# Reading a minibinder's interface with a methyltransferase

The starting design is a 76-residue minibinder that lays one strand alongside a strand of its target, a class I SAM-dependent methyltransferase from Verrucomicrobiae (possibly just one domain of it).

Target sequence: MLKNKVFICDTYHHFELPKNALASLSKALRADGEIILVDFKREEGASSDWIMNHVRAGESVFCREIESAGFEKTASYDILKDNYMVRFRKK

Starting design: EEIPITDRDWILRIREDDNGRPVVEFENPDGKELLRVTLPPNGEPPSVTVYDPDVEVITLKDKEGRPQYVILIDTN

Here is the predicted structure of the unmutated complex.
């Protein structure tokens, strides 16, 4: 049964093969499907050593990966202290 | 403190638990809570609670064997 939302929360930075994961998620989503990504803000000089050593990339890199997989960003929210939240729809 | 993000087919609320950890709650338009995710700040796995059978959680393991979650929702 197809779904219309995927909520990926503090998990995306663990994806070693994000293109493969995003392709599988796209198949699980209806044509009006959306991804909601929540992950750690990552800024050199500002983020903790743990984040800099364990989180693969920041928001802009992950957003480009998701957009390259056939999604488009529809909204961005800066409402969490240590995380960002970005919404995508399936193209 | 609650910060609702509303769309016509869902509501997402952000608040803090008693320990100051962010909690993200996903609701359908009728206000029925579908799931709750607590976001620890330091790489601890998120805590996921599912309240509705229309939510599917795919559990993955990272290199250290810790659970990671991808959450699939049908809001219709």
């Amino acid at each position: 049964m197809l779904k219309n939302k995927v909520f990926i929360c503090d998990t995306y930075h663990h994806f070693e093969l994000p293109k493969n994961a995003l392709a599988s998620l796209s198949k699980a989503l209806r044509a009006d499907g959306e991804i909601i990504l929540v992950d750690f803000k990552r800024e050199e000089g500002a983020s903790s050593d743990w984040i800099m050593n364990h989180v693969r990339a920041g928001e802009s890199v992950f957003c480009r990966e998701i957009e390259s997989a056939g999604f488009e960003k529809t909204a961005s929210y800066d409402i969490l202290k240590d995380n960002y939240m970005v919404r995508f729809r399936k193209k | 403190e609650e910060i609702p993000i509303t769309d016509r087919d869902w509501i997402l609320r952000i608040r803090e638990d008693d320990n100051g950890r962010p909690v993200v709650e996903f609701e359908n338009p009728d206000g029925k809570e579908l799931l709750r995710v607590t976001l620890p700040p330091n790489g601890e796995p998120p805590s996921v609670t599912v309240y509705d059978p229309d939510v599917e959680v795919i559990t993955l393991k990272d290199k250290e064997g810790r659970p990671q979650y991808v959450i699939l929702i049908d809001t219709n």

Binder Ile71 and Ile73 make backbone hydrogen bonds with target Asn4, Lys5 and Phe7. Binder Val24, Leu35 and Val37 gather around that phenylalanine, while Leu60 and Val70 meet target Phe15. Salt bridges join binder Asp7, Asp9, Lys63 and Asp74 to target Arg87, Lys5, Glu16 and Arg30, respectively.

Nothing here is measured: every structure and outcome is a computed prediction. Each mutant is compared with the baseline, the best design so far, and swaps always name binder residues.

## The sheet and its paired strand

Problem: Is the Leu39→Ile/Glu56→Leu mutant predicted to outperform the baseline at binding?

Solution: No, it underperforms badly. Leu39 rests on target Cys9 and Glu56 grazes target Lys3, but the mutant cannot be placed reliably, so there are no new contacts to explain the loss.

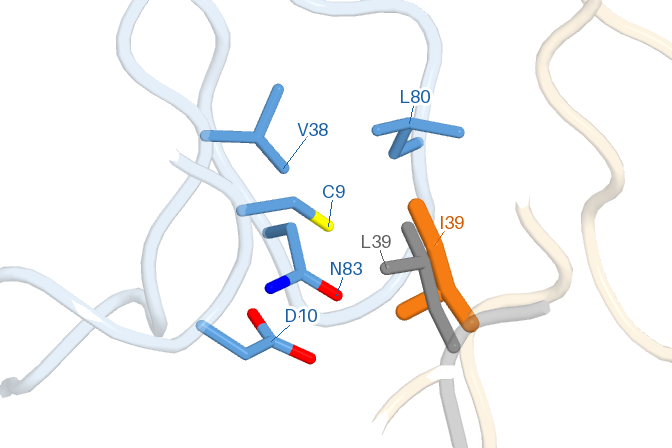
Leu39→Ile near target Cys9 and Asp10, with the old side chain gray, the new one orange and target residues blue. In every panel, a dashed line is a polar contact in that particular model; the text counts only contacts that most of the models share.

Problem: After Leu12→Ile/Glu56→Asn, does the modelled binder hold the target more or less avidly?

Solution: Less avidly, it seems. Asn56 gains a hydrogen bond to target Lys3, but Ile12 only brushes target Met85, which leucine packs against. Looser packing or the lost negative charge may be responsible.

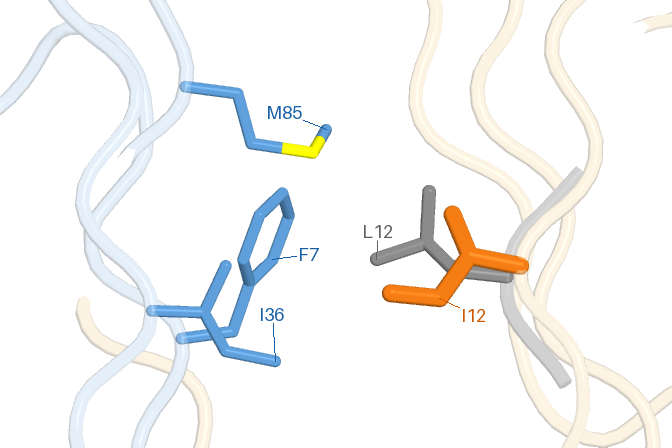
Leu12→Ile beside target Phe7, Ile36 and Met85.

Problem: What's the predicted binding outcome of Trp10→Leu/Leu39→Lys?

Solution: No meaningful shift, so the baseline stays. Leu10 keeps target Lys5 but loses Arg87. Lys39 still touches target Cys9, adding a salt bridge to Asp10 and a hydrogen bond to Asn83. Gains and losses may cancel.

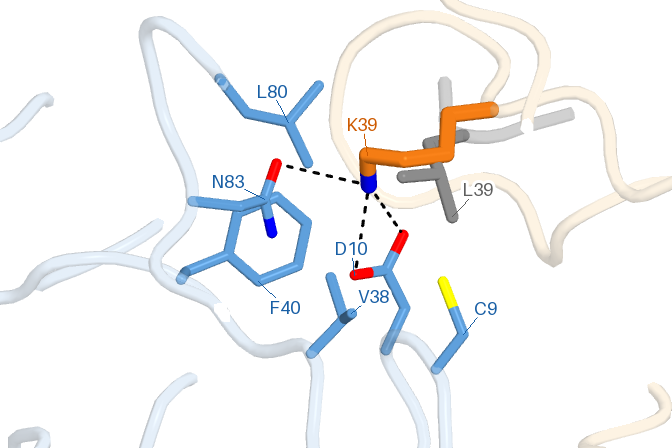
Leu39→Lys among target Cys9, Asp10 and Asn83.

Problem: Is Leu35→Phe/Ile73→Val expected to outperform the baseline?

Solution: Yes, and both swaps carry forward. Phe35 meets target Phe7 as leucine does, now ring against ring. Val73 preserves the backbone pairing and adds packing on target Lys5 and Phe7. A closer fit around Phe7 could explain the gain, though neither swap is tested alone.

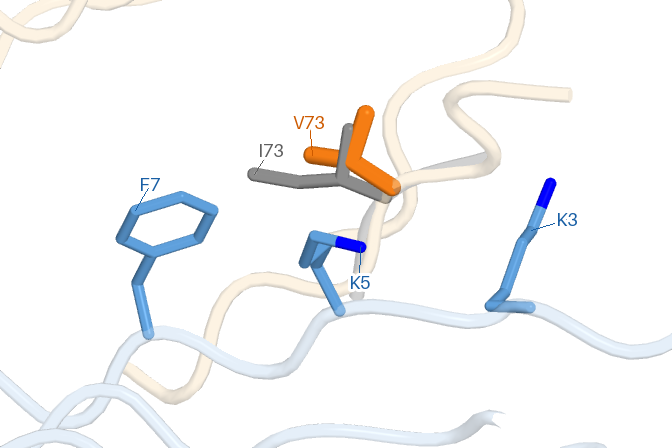
Ile73→Val beside target Lys3, Lys5 and Phe7.

## The flanks of the sheet

Problem: After Ile3→His/Gln68→Tyr, is binding predicted to be more or less avid?

Solution: More avid, it seems, and this becomes the baseline. His3 keeps target Ile79 but leaves Tyr77 and Met85. Tyr68 gives up a hydrogen bond to target His14, yet packs on Thr11, His14 and now Phe15. Its ring plausibly suits this aromatic patch.

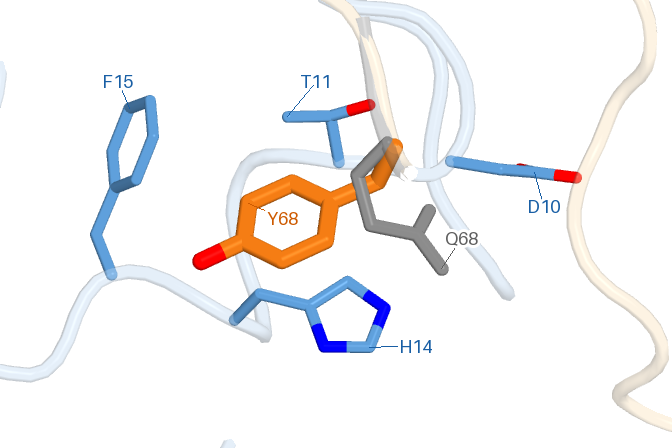
Gln68→Tyr near target Thr11, His14 and Phe15.

Problem: What's the computed binding outcome of Pro22→Leu/Asp62→Glu?

Solution: A large reduction. Leu22 packs on target Leu80, which proline only skims, and Glu62 stays against target His14. Binder Tyr68 slips off target Phe15, but the contacts hardly explain so steep a fall.

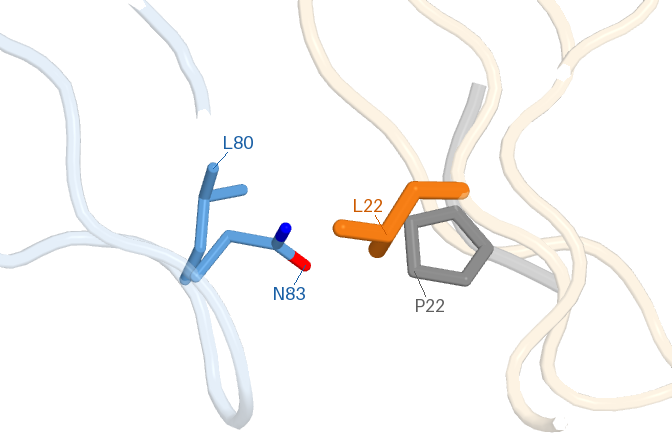
Pro22→Leu near target Leu80 and Asn83.

Problem: Does Leu60→Tyr/Asp62→Tyr outperform the baseline in predicted binding?

Solution: No, it underperforms. Tyr60 turns a glancing touch on target Phe15 into packing, and Tyr62 still meets target His14. No lost contact accounts for this. Like the previous mutant, it removes Asp62, which may matter for local shape.

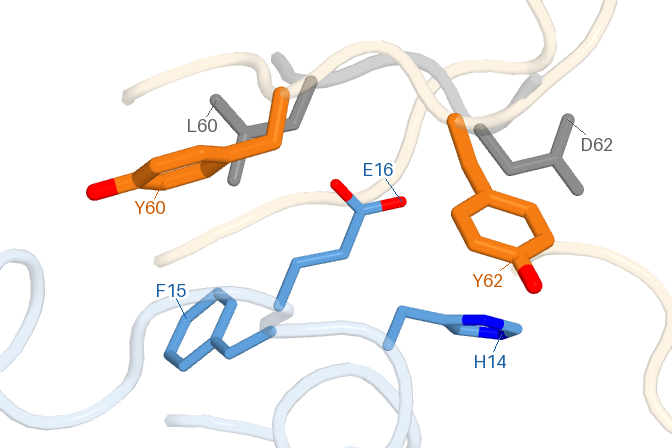
Leu60→Tyr and Asp62→Tyr by target His14, Phe15 and Glu16.

Problem: After Leu39→Ile/Val70→Ile/Ile71→Leu, is the binder expected to bind more or less avidly?

Solution: Apparently neither, so nothing is kept. Position 39 moves from target Asp10 to Cys9, Ile70 stays on target Phe15, and Leu71 adds packing to its backbone bond with target Phe7. Ile39 looks tolerable, which casts suspicion on Glu56→Leu in the first mutant.

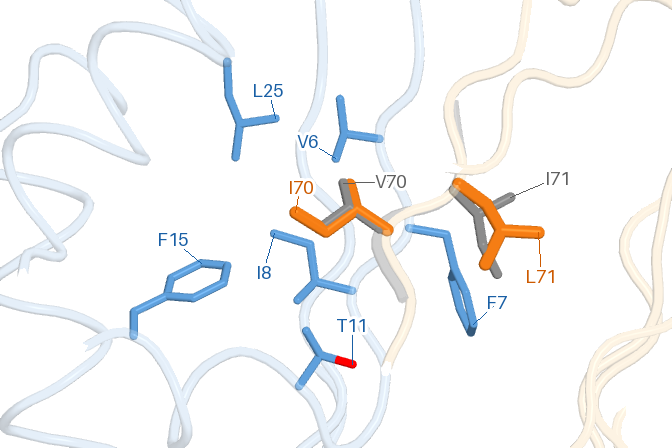
Val70→Ile and Ile71→Leu near target Phe7 and Phe15.

## Around target Lys5, Phe7 and Arg87

Problem: What's the predicted binding outcome of Asp9→Glu/Phe26→Lys?

Solution: A large reduction. Glu9 keeps the salt bridge to target Lys5, but loses the hydrogen bond to Asn4 and approaches Glu34, a like charge. Lys26 replaces a ring against target Phe7, bringing charge into greasy surroundings. Either could be costly.

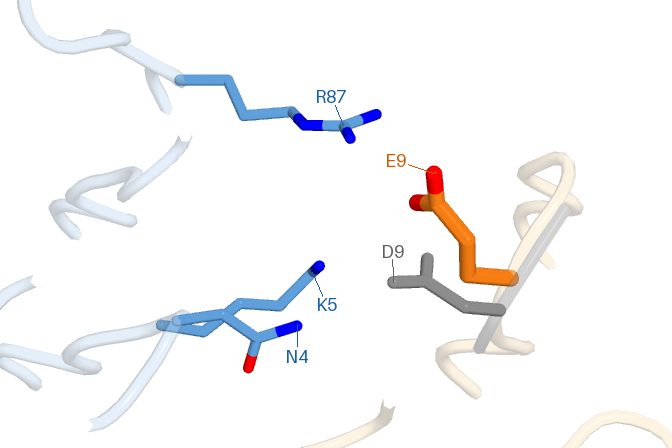
Asp9→Glu near target Asn4, Lys5 and Arg87.

Problem: Is Asp9→Glu/Trp10→Gln/Phe35→Met/Lys63→Asn predicted to outperform the baseline?

Solution: No, it underperforms. Glu9 abandons target Asn4 and Lys5 for a salt bridge with Arg87. Gln10 loses the packing on target Lys5 and Arg87, and Asn63 the bridge to target Glu16, while Met35 stays on target Phe7. Several losses probably add up.

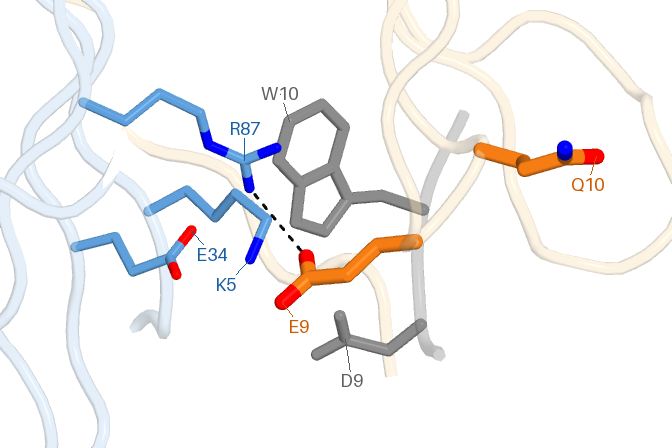
Asp9→Glu and Trp10→Gln by target Lys5, Glu34 and Arg87, with the old binder laid onto the new pose.

Problem: After Asp7→Glu/Val24→Ile/Phe26→Met/Leu39→Ile, is modelled binding more or less avid?

Solution: More avid, it seems, and all four enter the baseline. Glu7 keeps the bridge to target Arg87, packs against it and escapes the like charge of Glu34. Ile24 reaches target Phe7 and Val38, where valine has no lasting contact. Met26 leaves target Phe7 and merely grazes Ile36, and Ile39 shifts from target Asp10 to Cys9. Fuller packing and less repulsion may both help.

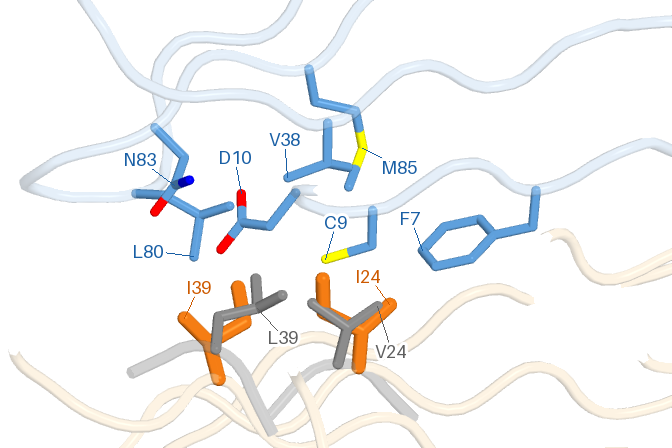
Leu39→Ile and Val24→Ile among target Phe7, Cys9 and Val38.

## Binder loops and the strand edge

Problem: What's the expected binding outcome of Gly43→Asn/Pro46→Arg?

Solution: A reduction. Asn43 presses on target Trp50, which glycine hardly reaches, but Arg46 loses proline's packing on target Cys9 and Asp10 without forming a salt bridge. Glycine and proline both shape loops, so the backbone may also suffer.

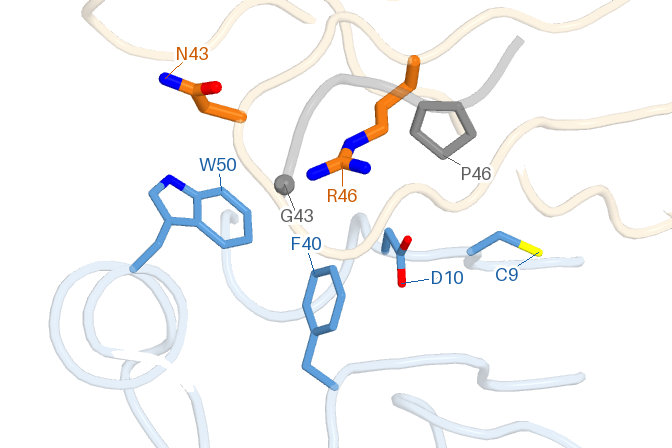
Pro46→Arg and Gly43→Asn near target Cys9, Asp10, Phe40 and Trp50.

Problem: Does Tyr69→Lys/Val70→Trp outperform the baseline in computed binding?

Solution: No, it falls far short. Lys69 retains the backbone hydrogen bond to target Thr11. Where valine packs only on target Phe15, Trp70 also reaches Val6, Ile8, Thr11, Ala21 and Leu25. That may be crowding rather than fit, although losing Tyr69 could also hurt.

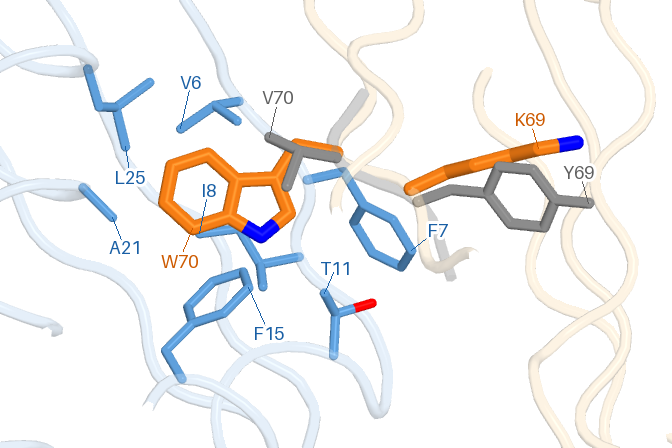
Val70→Trp and Tyr69→Lys by target Ile8, Thr11, Phe15 and Leu25.

Problem: After Trp10→Met/Val70→Ile, is predicted binding more or less avid?

Solution: Apparently neither, and the baseline stands. Met10 covers target Lys5, Ile36 and Arg87 as tryptophan does, and Ile70 matches valine on target Phe15. Both seem adequate hydrophobic substitutes.

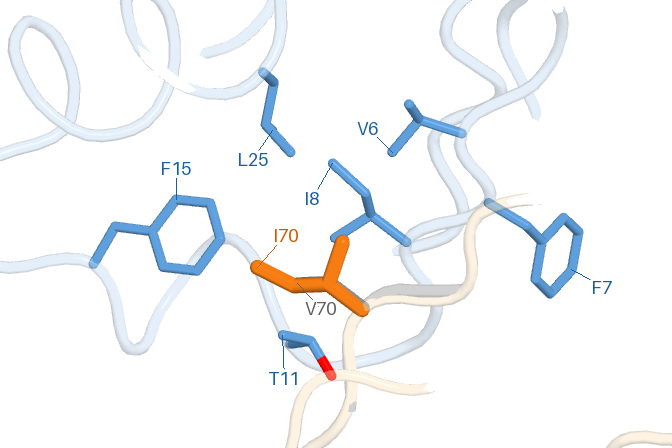
Val70→Ile near target Ile8 and Phe15.

Problem: What's the modelled binding outcome of Met26→Ile/Phe35→Met/Gly43→Leu/Val70→Leu?

Solution: A large reduction. Ile26 gains target Phe7 and Met35 keeps it, Leu43 gains target Trp50, and Leu70 adds target Ile8 to Phe15. The added contacts don't explain the drop. Losing the loop glycine, the ring at 35 or the strand-friendly branching of Val70 might.

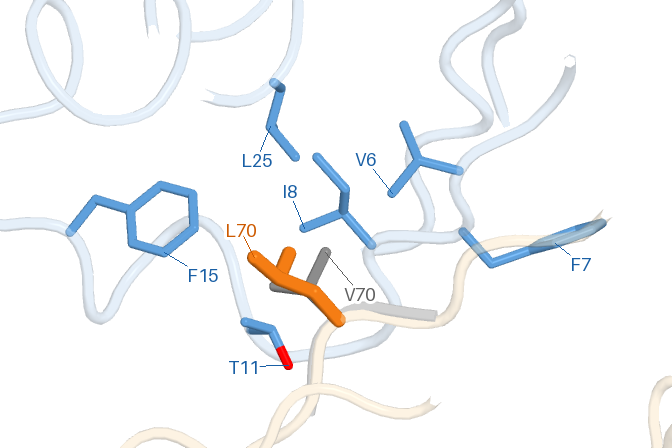
Val70→Leu near target Ile8 and Phe15.

Problem: Is Glu7→Gly/Val73→Met expected to outperform the baseline?

Solution: No, it underperforms. Met73 preserves the backbone bonds to target Asn4 and Lys5 and the packing on Lys5. Gly7 loses both packing and salt bridge with target Arg87, making it the likelier cause.

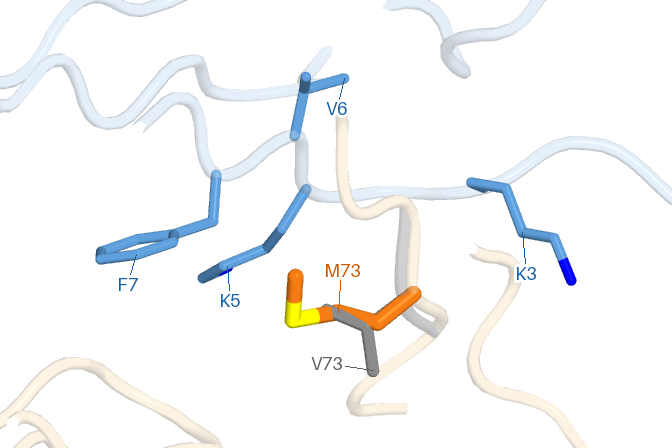
Val73→Met beside target Lys5 and Phe7.

Problem: After Pro4→Ile/Trp10→Met/Asn42→Pro, is binding predicted to be more or less avid?

Solution: More avid, it seems, and all three are kept. Position 4 makes no lasting contact either way, and Met10 holds target Lys5 and Ile36 but releases Arg87. Pro42 nestles against target Phe40, Trp50 and Ile51, where asparagine only skims Trp50. That hydrophobic patch is a plausible, though not isolated, source of the gain.

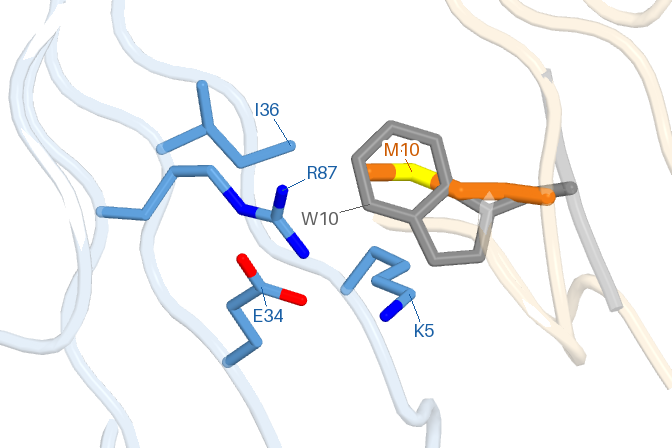
Trp10→Met near target Lys5, Ile36 and Arg87.

## What the target wants

That last mutant is the best overall, predicted with a confident interface to bind far better than the start.

Final design: EEHIITERDMILRIREDDNGRPVIEMENPDGKELFRVTIPPPGEPPSVTVYDPDVEVITLKDKEGRPYYVILVDTN

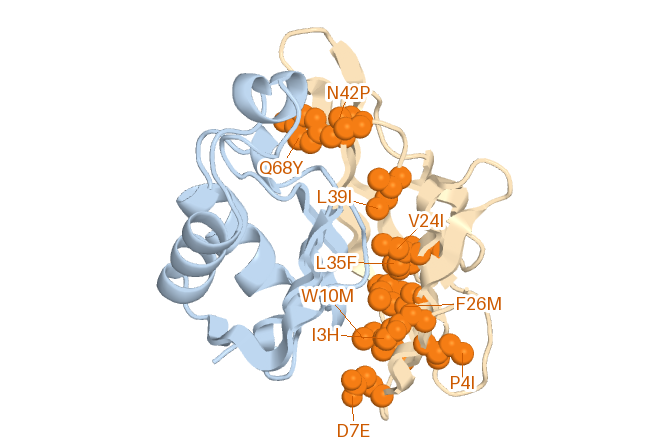
The final complex, with the target pale blue, the binder pale orange and side chains that differ from the start as orange spheres.

The predictions favor a binder strand paired with target Asn4, Lys5 and Phe7 through positions 71 and 73. They favor hydrophobic cover for target Phe7 from binder Ile24, Phe35 and Val37, with Ile39 on target Cys9. Binder position 70 suits valine or isoleucine against target Phe15, and position 10 tryptophan or methionine over target Lys5. Farther out, they favor binder Tyr68 by target His14, Pro42 on the target's Trp50 patch, and the acids Glu7 and Asp9 facing target Arg87 and Lys5.

They disfavor mutants with tryptophan or leucine at binder position 70, lysine at 26, or replacements for Asp9, Gly43, Pro46, Glu56 or Asp62. Since swaps always come in groups, these are leanings rather than single-residue rules, and extra contacts alone are no assurance of better predicted binding.